Side-chain swaps in a minibinder against a TfoX N-terminal domain-containing protein

Our target was a TfoX N-terminal domain-containing protein from Bacillota, or possibly one domain of it: MFSSKKEIDYKRLKKDLINEYGAQMVSFSGVFGFLDMCKVEDASNEQLLELAKKEHFNLKKYMK

Our starting design was a 92-residue minibinder: SREKVLRLTNIFFDVYRKYKKNPKFKQFLHDLETNPKIRNAFHKLLLIMYDILKGEDPEDVLVKRFFDVLNNAPFSDYAKGVIIELLKKVLQ

The two are predicted to dock like this:
Amino acid sequence: MFSSKKEIDYKRLKKDLINEYGAQMVSFSGVFGFLDMCKVEDASNEQLLELAKKEHFNLKKYMK
Amino acid sequence: SREKVLRLTNIFFDVYRKYKKNPKFKQFLHDLETNPKIRNAFHKLLLIMYDILKGEDPEDVLVKRFFDVLNNAPFSDYAKGVIIELLKKVLQ
């Protein structure tokens, strides 16, 4: 019997959030993108989910 | 483009990880958040570094422009050191 429960790949989510804020850094958001990227580095898994929702990420993409 | 954005992001991220516990670096981040003159100057420097990575303009011209902005902005000596380290990584 196989478990169907999936966990979020937080390592990949974190990497993609850093890259999203990096893209914002070179756009009109500027330095605030860099400051948000810094927050992602120290974020807990719960905080990563909150940031992902704020940035409208599709969390289904990160299911293992 | 996307590749150059990723390289710039990794350079900035590595510098953050190196210095994030240093009180002077924390003060620099606070100044970026709270002081529009410092923030606007850093934004210009950031865009010049991105232009260097794109490789579409003469590098010596962009580096000269970088130091014009850096030296005419109210960065602390510590902040200038961090910003110069960013430039060195971009030029590698």

The site on the target was mostly helical. It ran from Ile18, Asn19, Gly22, Ala23, Met25 and Val26, through a loop at Ser29 and Gly30, into a greasy stretch of Val31, Phe32, Phe34, Leu35, Met37 and Cys38, and ended at the acidic Glu41 and Asp42. The binder faced it with three helices.

Every structure and binding outcome here was computed, and none was measured. Each round began from the best design so far, and only improvements were carried forward.

Round 1. We began in the binder's first helix with V5Y, where the valine had rested against the target's Ala23 and Val26. According to the prediction, this swap made the binder worse at holding the target. The tyrosine kept those neighbours and reached Gly22 too. My guess is that a bulky ring was awkward so close to the target's helix.

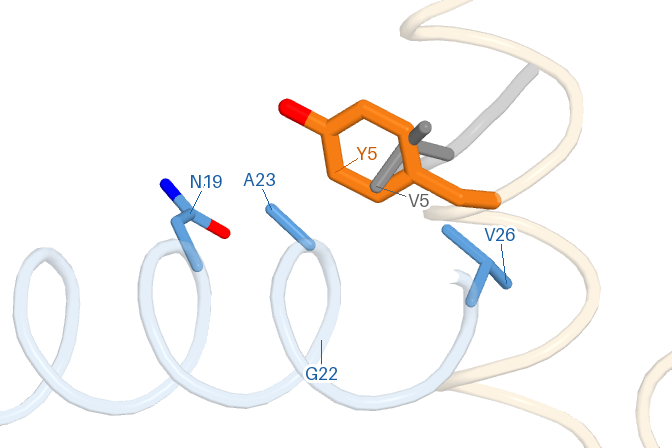
V5Y, with the old side chain in gray, the new one in orange, and the target's Asn19, Gly22, Ala23 and Val26 in blue. In every panel, a dashed line is a polar contact in that particular model; only those that persist from model to model count as bonds in the text.

Round 2. F42I and L46F came together in the third helix. Binder Phe42 had touched the target's Val31 and Phe34, and Leu46 its Met25 and Val26. The way I see it, the pair was a predicted loss for binding. Ile42 reached only Val31, while Phe46 gave up Val26 for Val31 and Phe34. Moving the ring one turn along apparently did not replace the original fit.

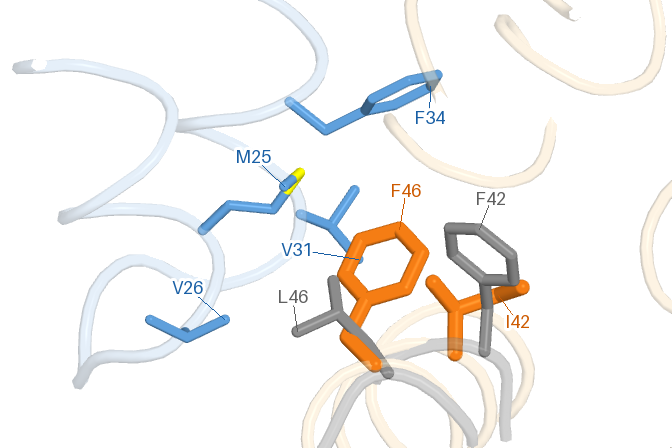
L46F and F42I beside the target's Met25, Val26, Val31 and Phe34.

Round 3. Next were F12V and K20H. The binder's Phe12, in the first helix, had lain against target Met25 and Phe34, and its loop residue Lys20 had formed salt bridges with Glu41 and Asp42. So here's the deal with this variant: it was predicted to bind worse. Val12 kept the old partners and added Met37, but His20 only grazed Asp42. Lost bulk, lost charge or both could have been responsible.

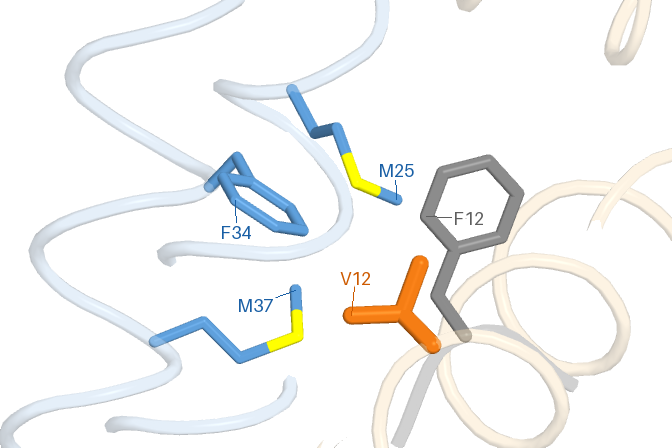
F12V beside the target's Met25, Phe34 and Met37.

Round 4. In the second helix, L29W replaced a leucine that had nestled against the target's Phe34 and Leu35. The computed verdict: likely a far poorer binder than the best design so far. No reliable bound arrangement emerged, so I can only suspect that tryptophan was too large for the space.

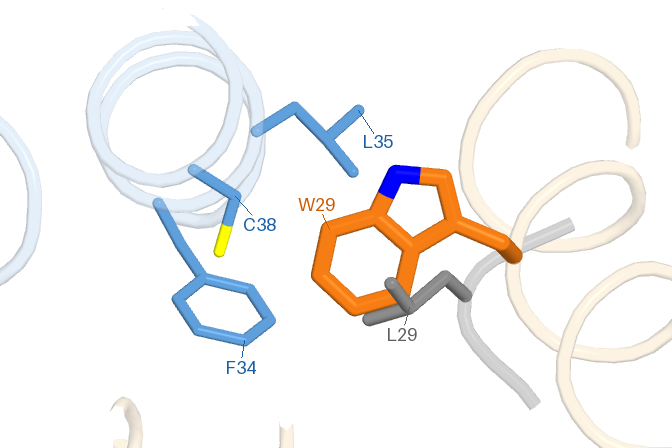
L29W near the target's Phe34, Leu35 and Cys38.

Round 5. This round paired T9W in the first helix with L47M in the third. The threonine had touched target Gly22, and the leucine target Val26. According to the prediction, the swaps loosened the binder's hold. Trp9 spread across the target's Asn19, Gly22 and Met37, while Met47 stayed on Val26. Binder Val5 slipped off Ala23, so the big ring may have nudged the helix, though neither swap was tested alone.

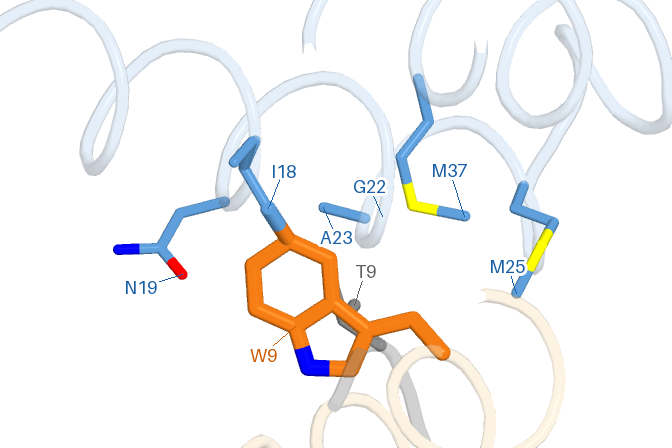
T9W among target residues including Asn19, Gly22 and Met37.

Round 6. V5T put a hydroxyl where the binder's valine had met target Ala23 and Val26. The way I read the prediction, it was a non-event for binding, and valine stayed. Threonine touched the same residues, probably because it has nearly the same size and branched shape.

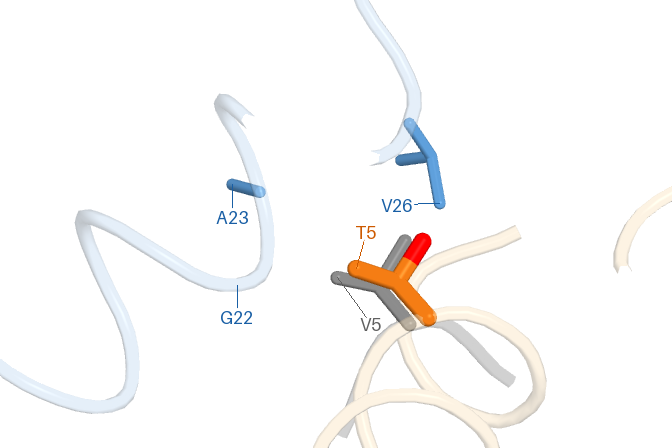
V5T facing the target's Gly22, Ala23 and Val26.

Round 7. V5M changed that same valine by Ala23 and Val26, and R39I replaced a third-helix arginine that had leaned on target Val31 and Phe32. Here's the deal with this pair: modelled binding got worse. Met5 added the target's Gly22, and Ile39 let go of Phe32. Extra length at position 5 or shorter reach at 39 might explain it.

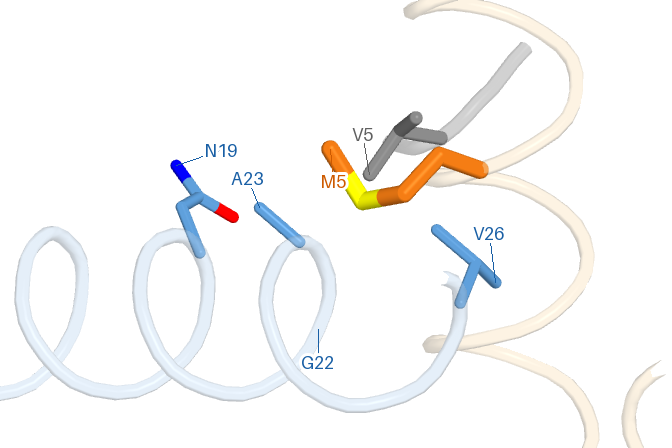
V5M facing the target's Asn19, Gly22, Ala23 and Val26.

Round 8. L32Y changed a second-helix leucine that had sat against target Val31 and Phe34. With tyrosine there, the prediction was a poorer binder than the best design so far. Tyr32 hydrogen-bonded to the Val31 backbone and touched Phe34 and Leu35. Contacts shifted elsewhere too, with binder Phe42 leaving Val31 and Thr9 leaving Gly22. Making room for the ring seemingly cost more than the new bond returned.

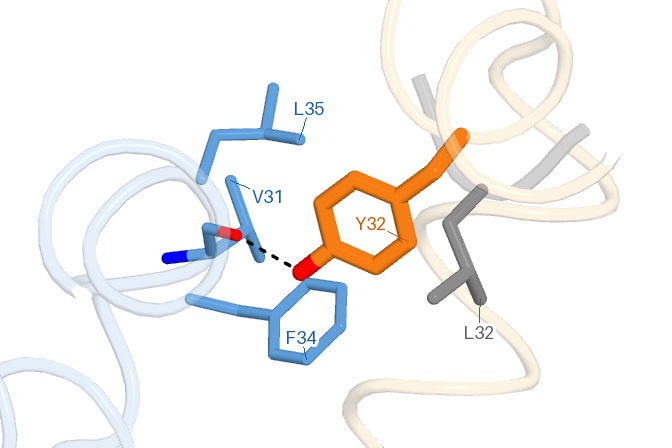
L32Y beside the target's Val31, Phe34 and Leu35.

Round 9. In the third helix, H43Q replaced a histidine that had touched Gly30 in the target's loop. According to the prediction, this made the binder far better at holding the target, and the swap was carried forward. Gln43 kept Gly30, added Val31 and hydrogen-bonded to the Val31 backbone. A slim, flexible amide could plausibly reach that backbone without disturbing its neighbours.

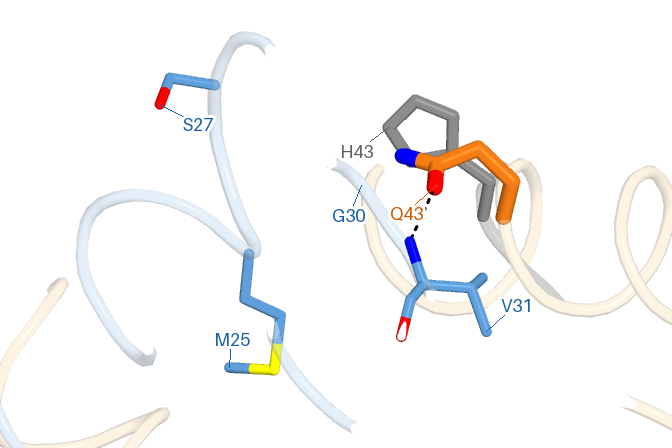
H43Q near the target's Met25, Ser27, Gly30 and Val31.

Round 10. On that new background came T9I and K37E. Binder Thr9 had by now been touching target Gly22 and Met37, while Lys37, in the third helix, had no lasting target partner. As I see it, the pair was a computed loss for binding. Ile9 added the target's Ile18 and Glu37 stayed unengaged, but binder Val5 and Leu6 lost Ala23 and Asn19, respectively. The first helix may have shifted, though I can't exclude the charge reversal.

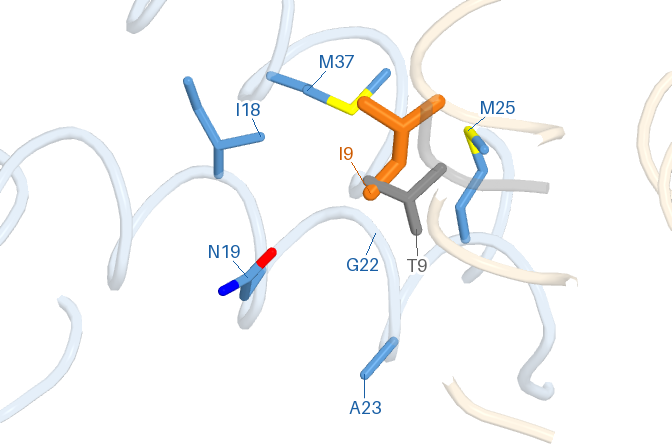
T9I among target residues including Ile18, Gly22 and Met37.

Round 11. T9S trimmed a methyl group from the same threonine, next to target Gly22 and Met37. So here's the deal with the serine variant: it was expected to bind worse. Ser9 kept Gly22 but no longer reached Met37, which suggests that the little methyl had been filling useful space.

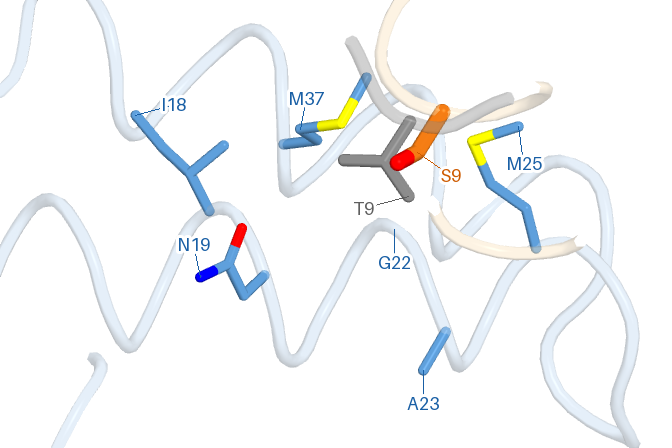
T9S among target residues including Gly22, Met25 and Met37.

Round 12. F42I now came alone, removing the binder's ring from beside target Val31 and Phe34. The modelled result: likely a far poorer binder than the best design so far. Ile42 held Val31 but lost Phe34, and binder Leu29 and Gln43 also lost packing, against Leu35 and Val31. I infer that the ring helped seat this whole region.

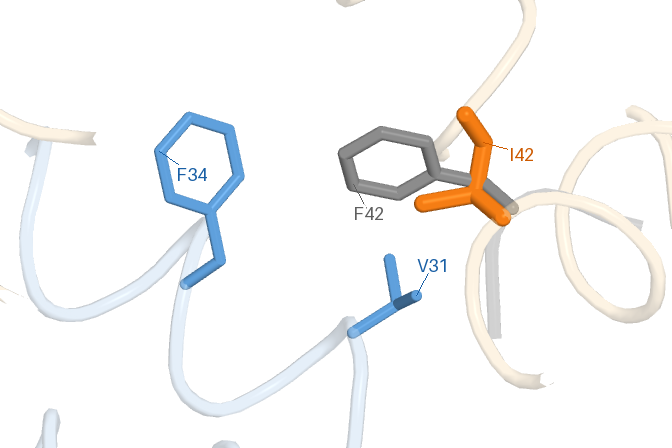
F42I beside the target's Val31 and Phe34.

Round 13. R39K and Q43F were tried together. The arginine had touched target Val31 and Phe32, and the glutamine had met Gly30 and Val31, bonding to the latter's backbone. According to the prediction, the binder became far worse at holding the target. The complex was too uncertain to read contacts from. Phenylalanine's side chain cannot make that hydrogen bond, but the lysine may have shared the blame.

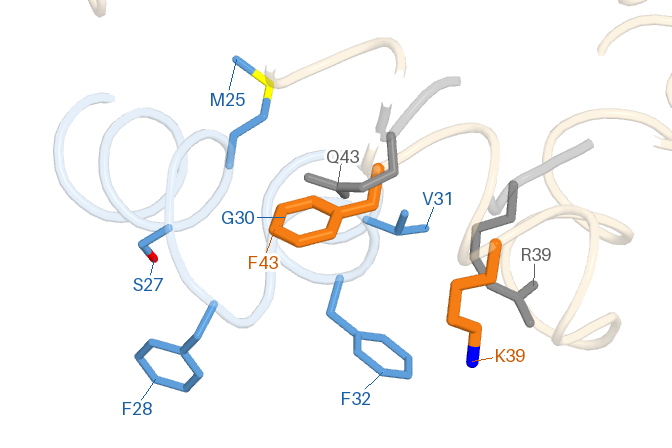
Q43F and R39K near target residues including Gly30, Val31 and Phe32.

Round 14. L6K replaced a first-helix leucine lying on target Asn19, and Y50I a third-helix tyrosine lying on target Val26. The way I see the computed result, this was a loss for binding. Lys6 found no stable partner, and although Ile50 kept Val26, binder Leu46 lost it. Either swap could have thinned the nonpolar cover at this end.

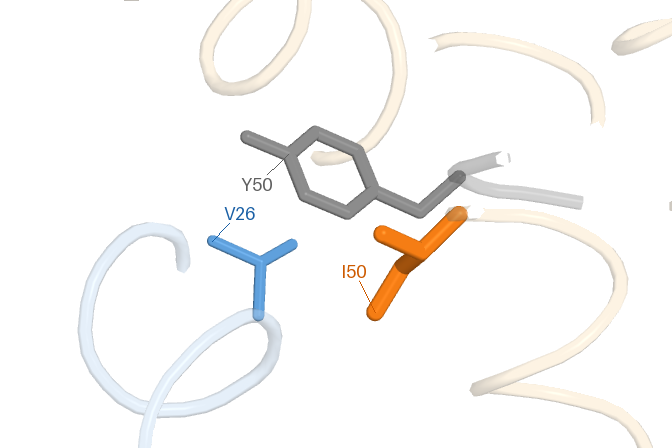
Y50I next to the target's Val26.

Round 15. L46V shortened the binder's leucine that had spanned target Met25 and Val26. Here's the deal with this one: predicted binding was weaker. Val46 reached only Met25, and a new hydrogen bond from binder Gln43 to the Met25 backbone did not compensate. Valine was probably too short.

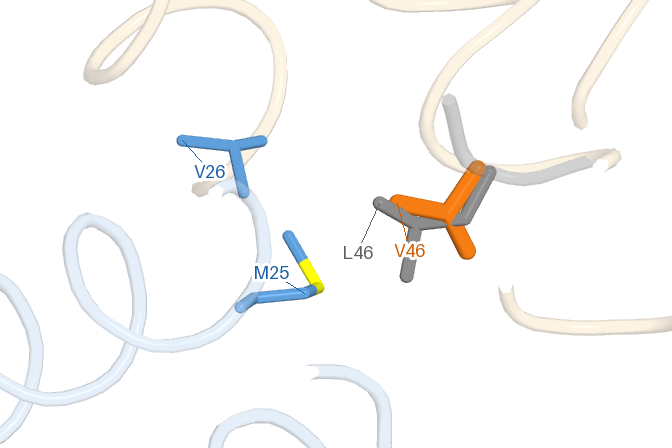
L46V beside the target's Met25 and Val26.

Round 16. Y16K changed a first-helix tyrosine that had lain along target Cys38 and Glu41 and hydrogen-bonded to Asp42. With lysine in the binder, the forecast was far poorer binding than for the best design so far. Lys16 kept Cys38 and formed salt bridges with both acids, yet binder Val5, Leu6 and Thr9 lost their grip on Ala23, Asn19 and Gly22. Matching charge was apparently no substitute for the ring's shape.

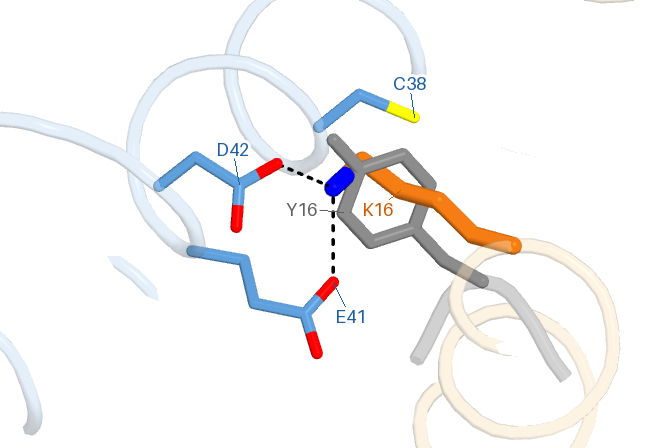
Y16K facing the target's Cys38, Glu41 and Asp42.

Round 17. F13M in the first helix came with L46I in the third. The phenylalanine had touched target Ile18, Met37 and Glu41, and the leucine target Met25 and Val26. According to the prediction, the pair made the binder better at holding the target, and both swaps were kept. Met13 had the same partners, Ile46 traded Val26 for Val31, and binder Lys20 lost its bridge to Glu41. A flexible methionine or a reshaped leucine site may have fitted more snugly, but the contacts don't settle which.

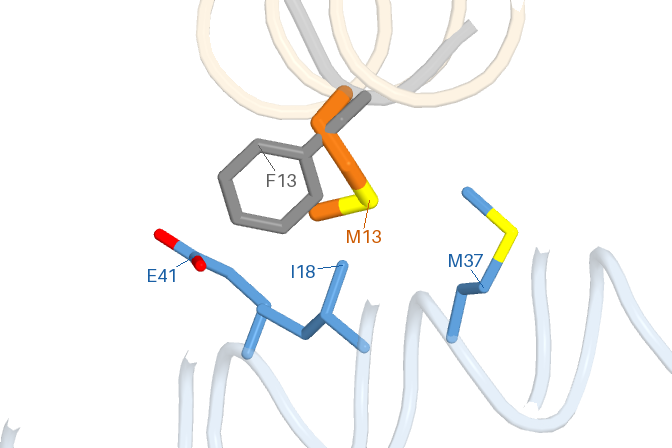
F13M facing the target's Ile18, Met37 and Glu41.

The best design overall carried F13M, H43Q and L46I, and was predicted to bind far better than the start: SREKVLRLTNIFMDVYRKYKKNPKFKQFLHDLETNPKIRNAFQKLILIMYDILKGEDPEDVLVKRFFDVLNNAPFSDYAKGVIIELLKKVLQ

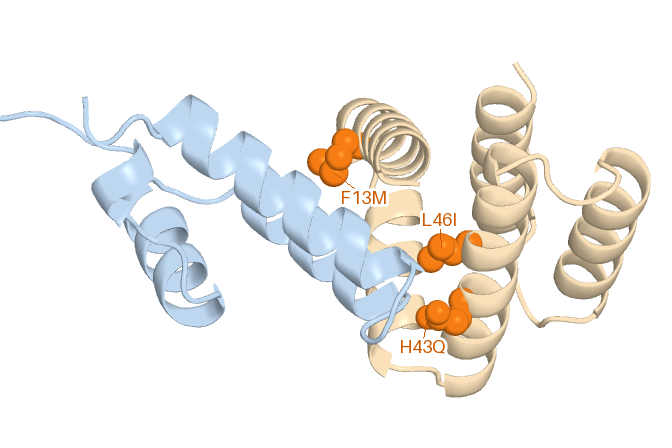
The whole final complex, with the target in pale blue, the binder in pale orange, and the F13M, H43Q and L46I side chains as orange spheres.

So what did this target want? The predictions favored a close-fitting nonpolar surface over its Met25, Val26, Val31, Phe34 and Leu35. On the binder, that meant phenylalanine at 42, leucines at 29 and 32, and a side chain of leucine's or isoleucine's size at 46, supported by Phe12, Arg39, Leu47 and Tyr50. Beside the target's loop they strongly favored glutamine at 43, although its backbone hydrogen bond was not evident in the final model.

Along the binder's first helix, they favored small branched residues, valine or threonine at 5 and threonine at 9, along with methionine at 13, which was tested only together with Ile46. At the target's acidic end, they favored tyrosine at 16, with the binder's Arg17 and Lys20 supplying the salt bridges.

The predictions argued against large rings at 5, 29 and 32, against trimming 9, 42 or 46, and against trading Tyr16 for lysine. Several poorer variants gained contacts, so judge a new contact by what happens to the rest of the modelled interface.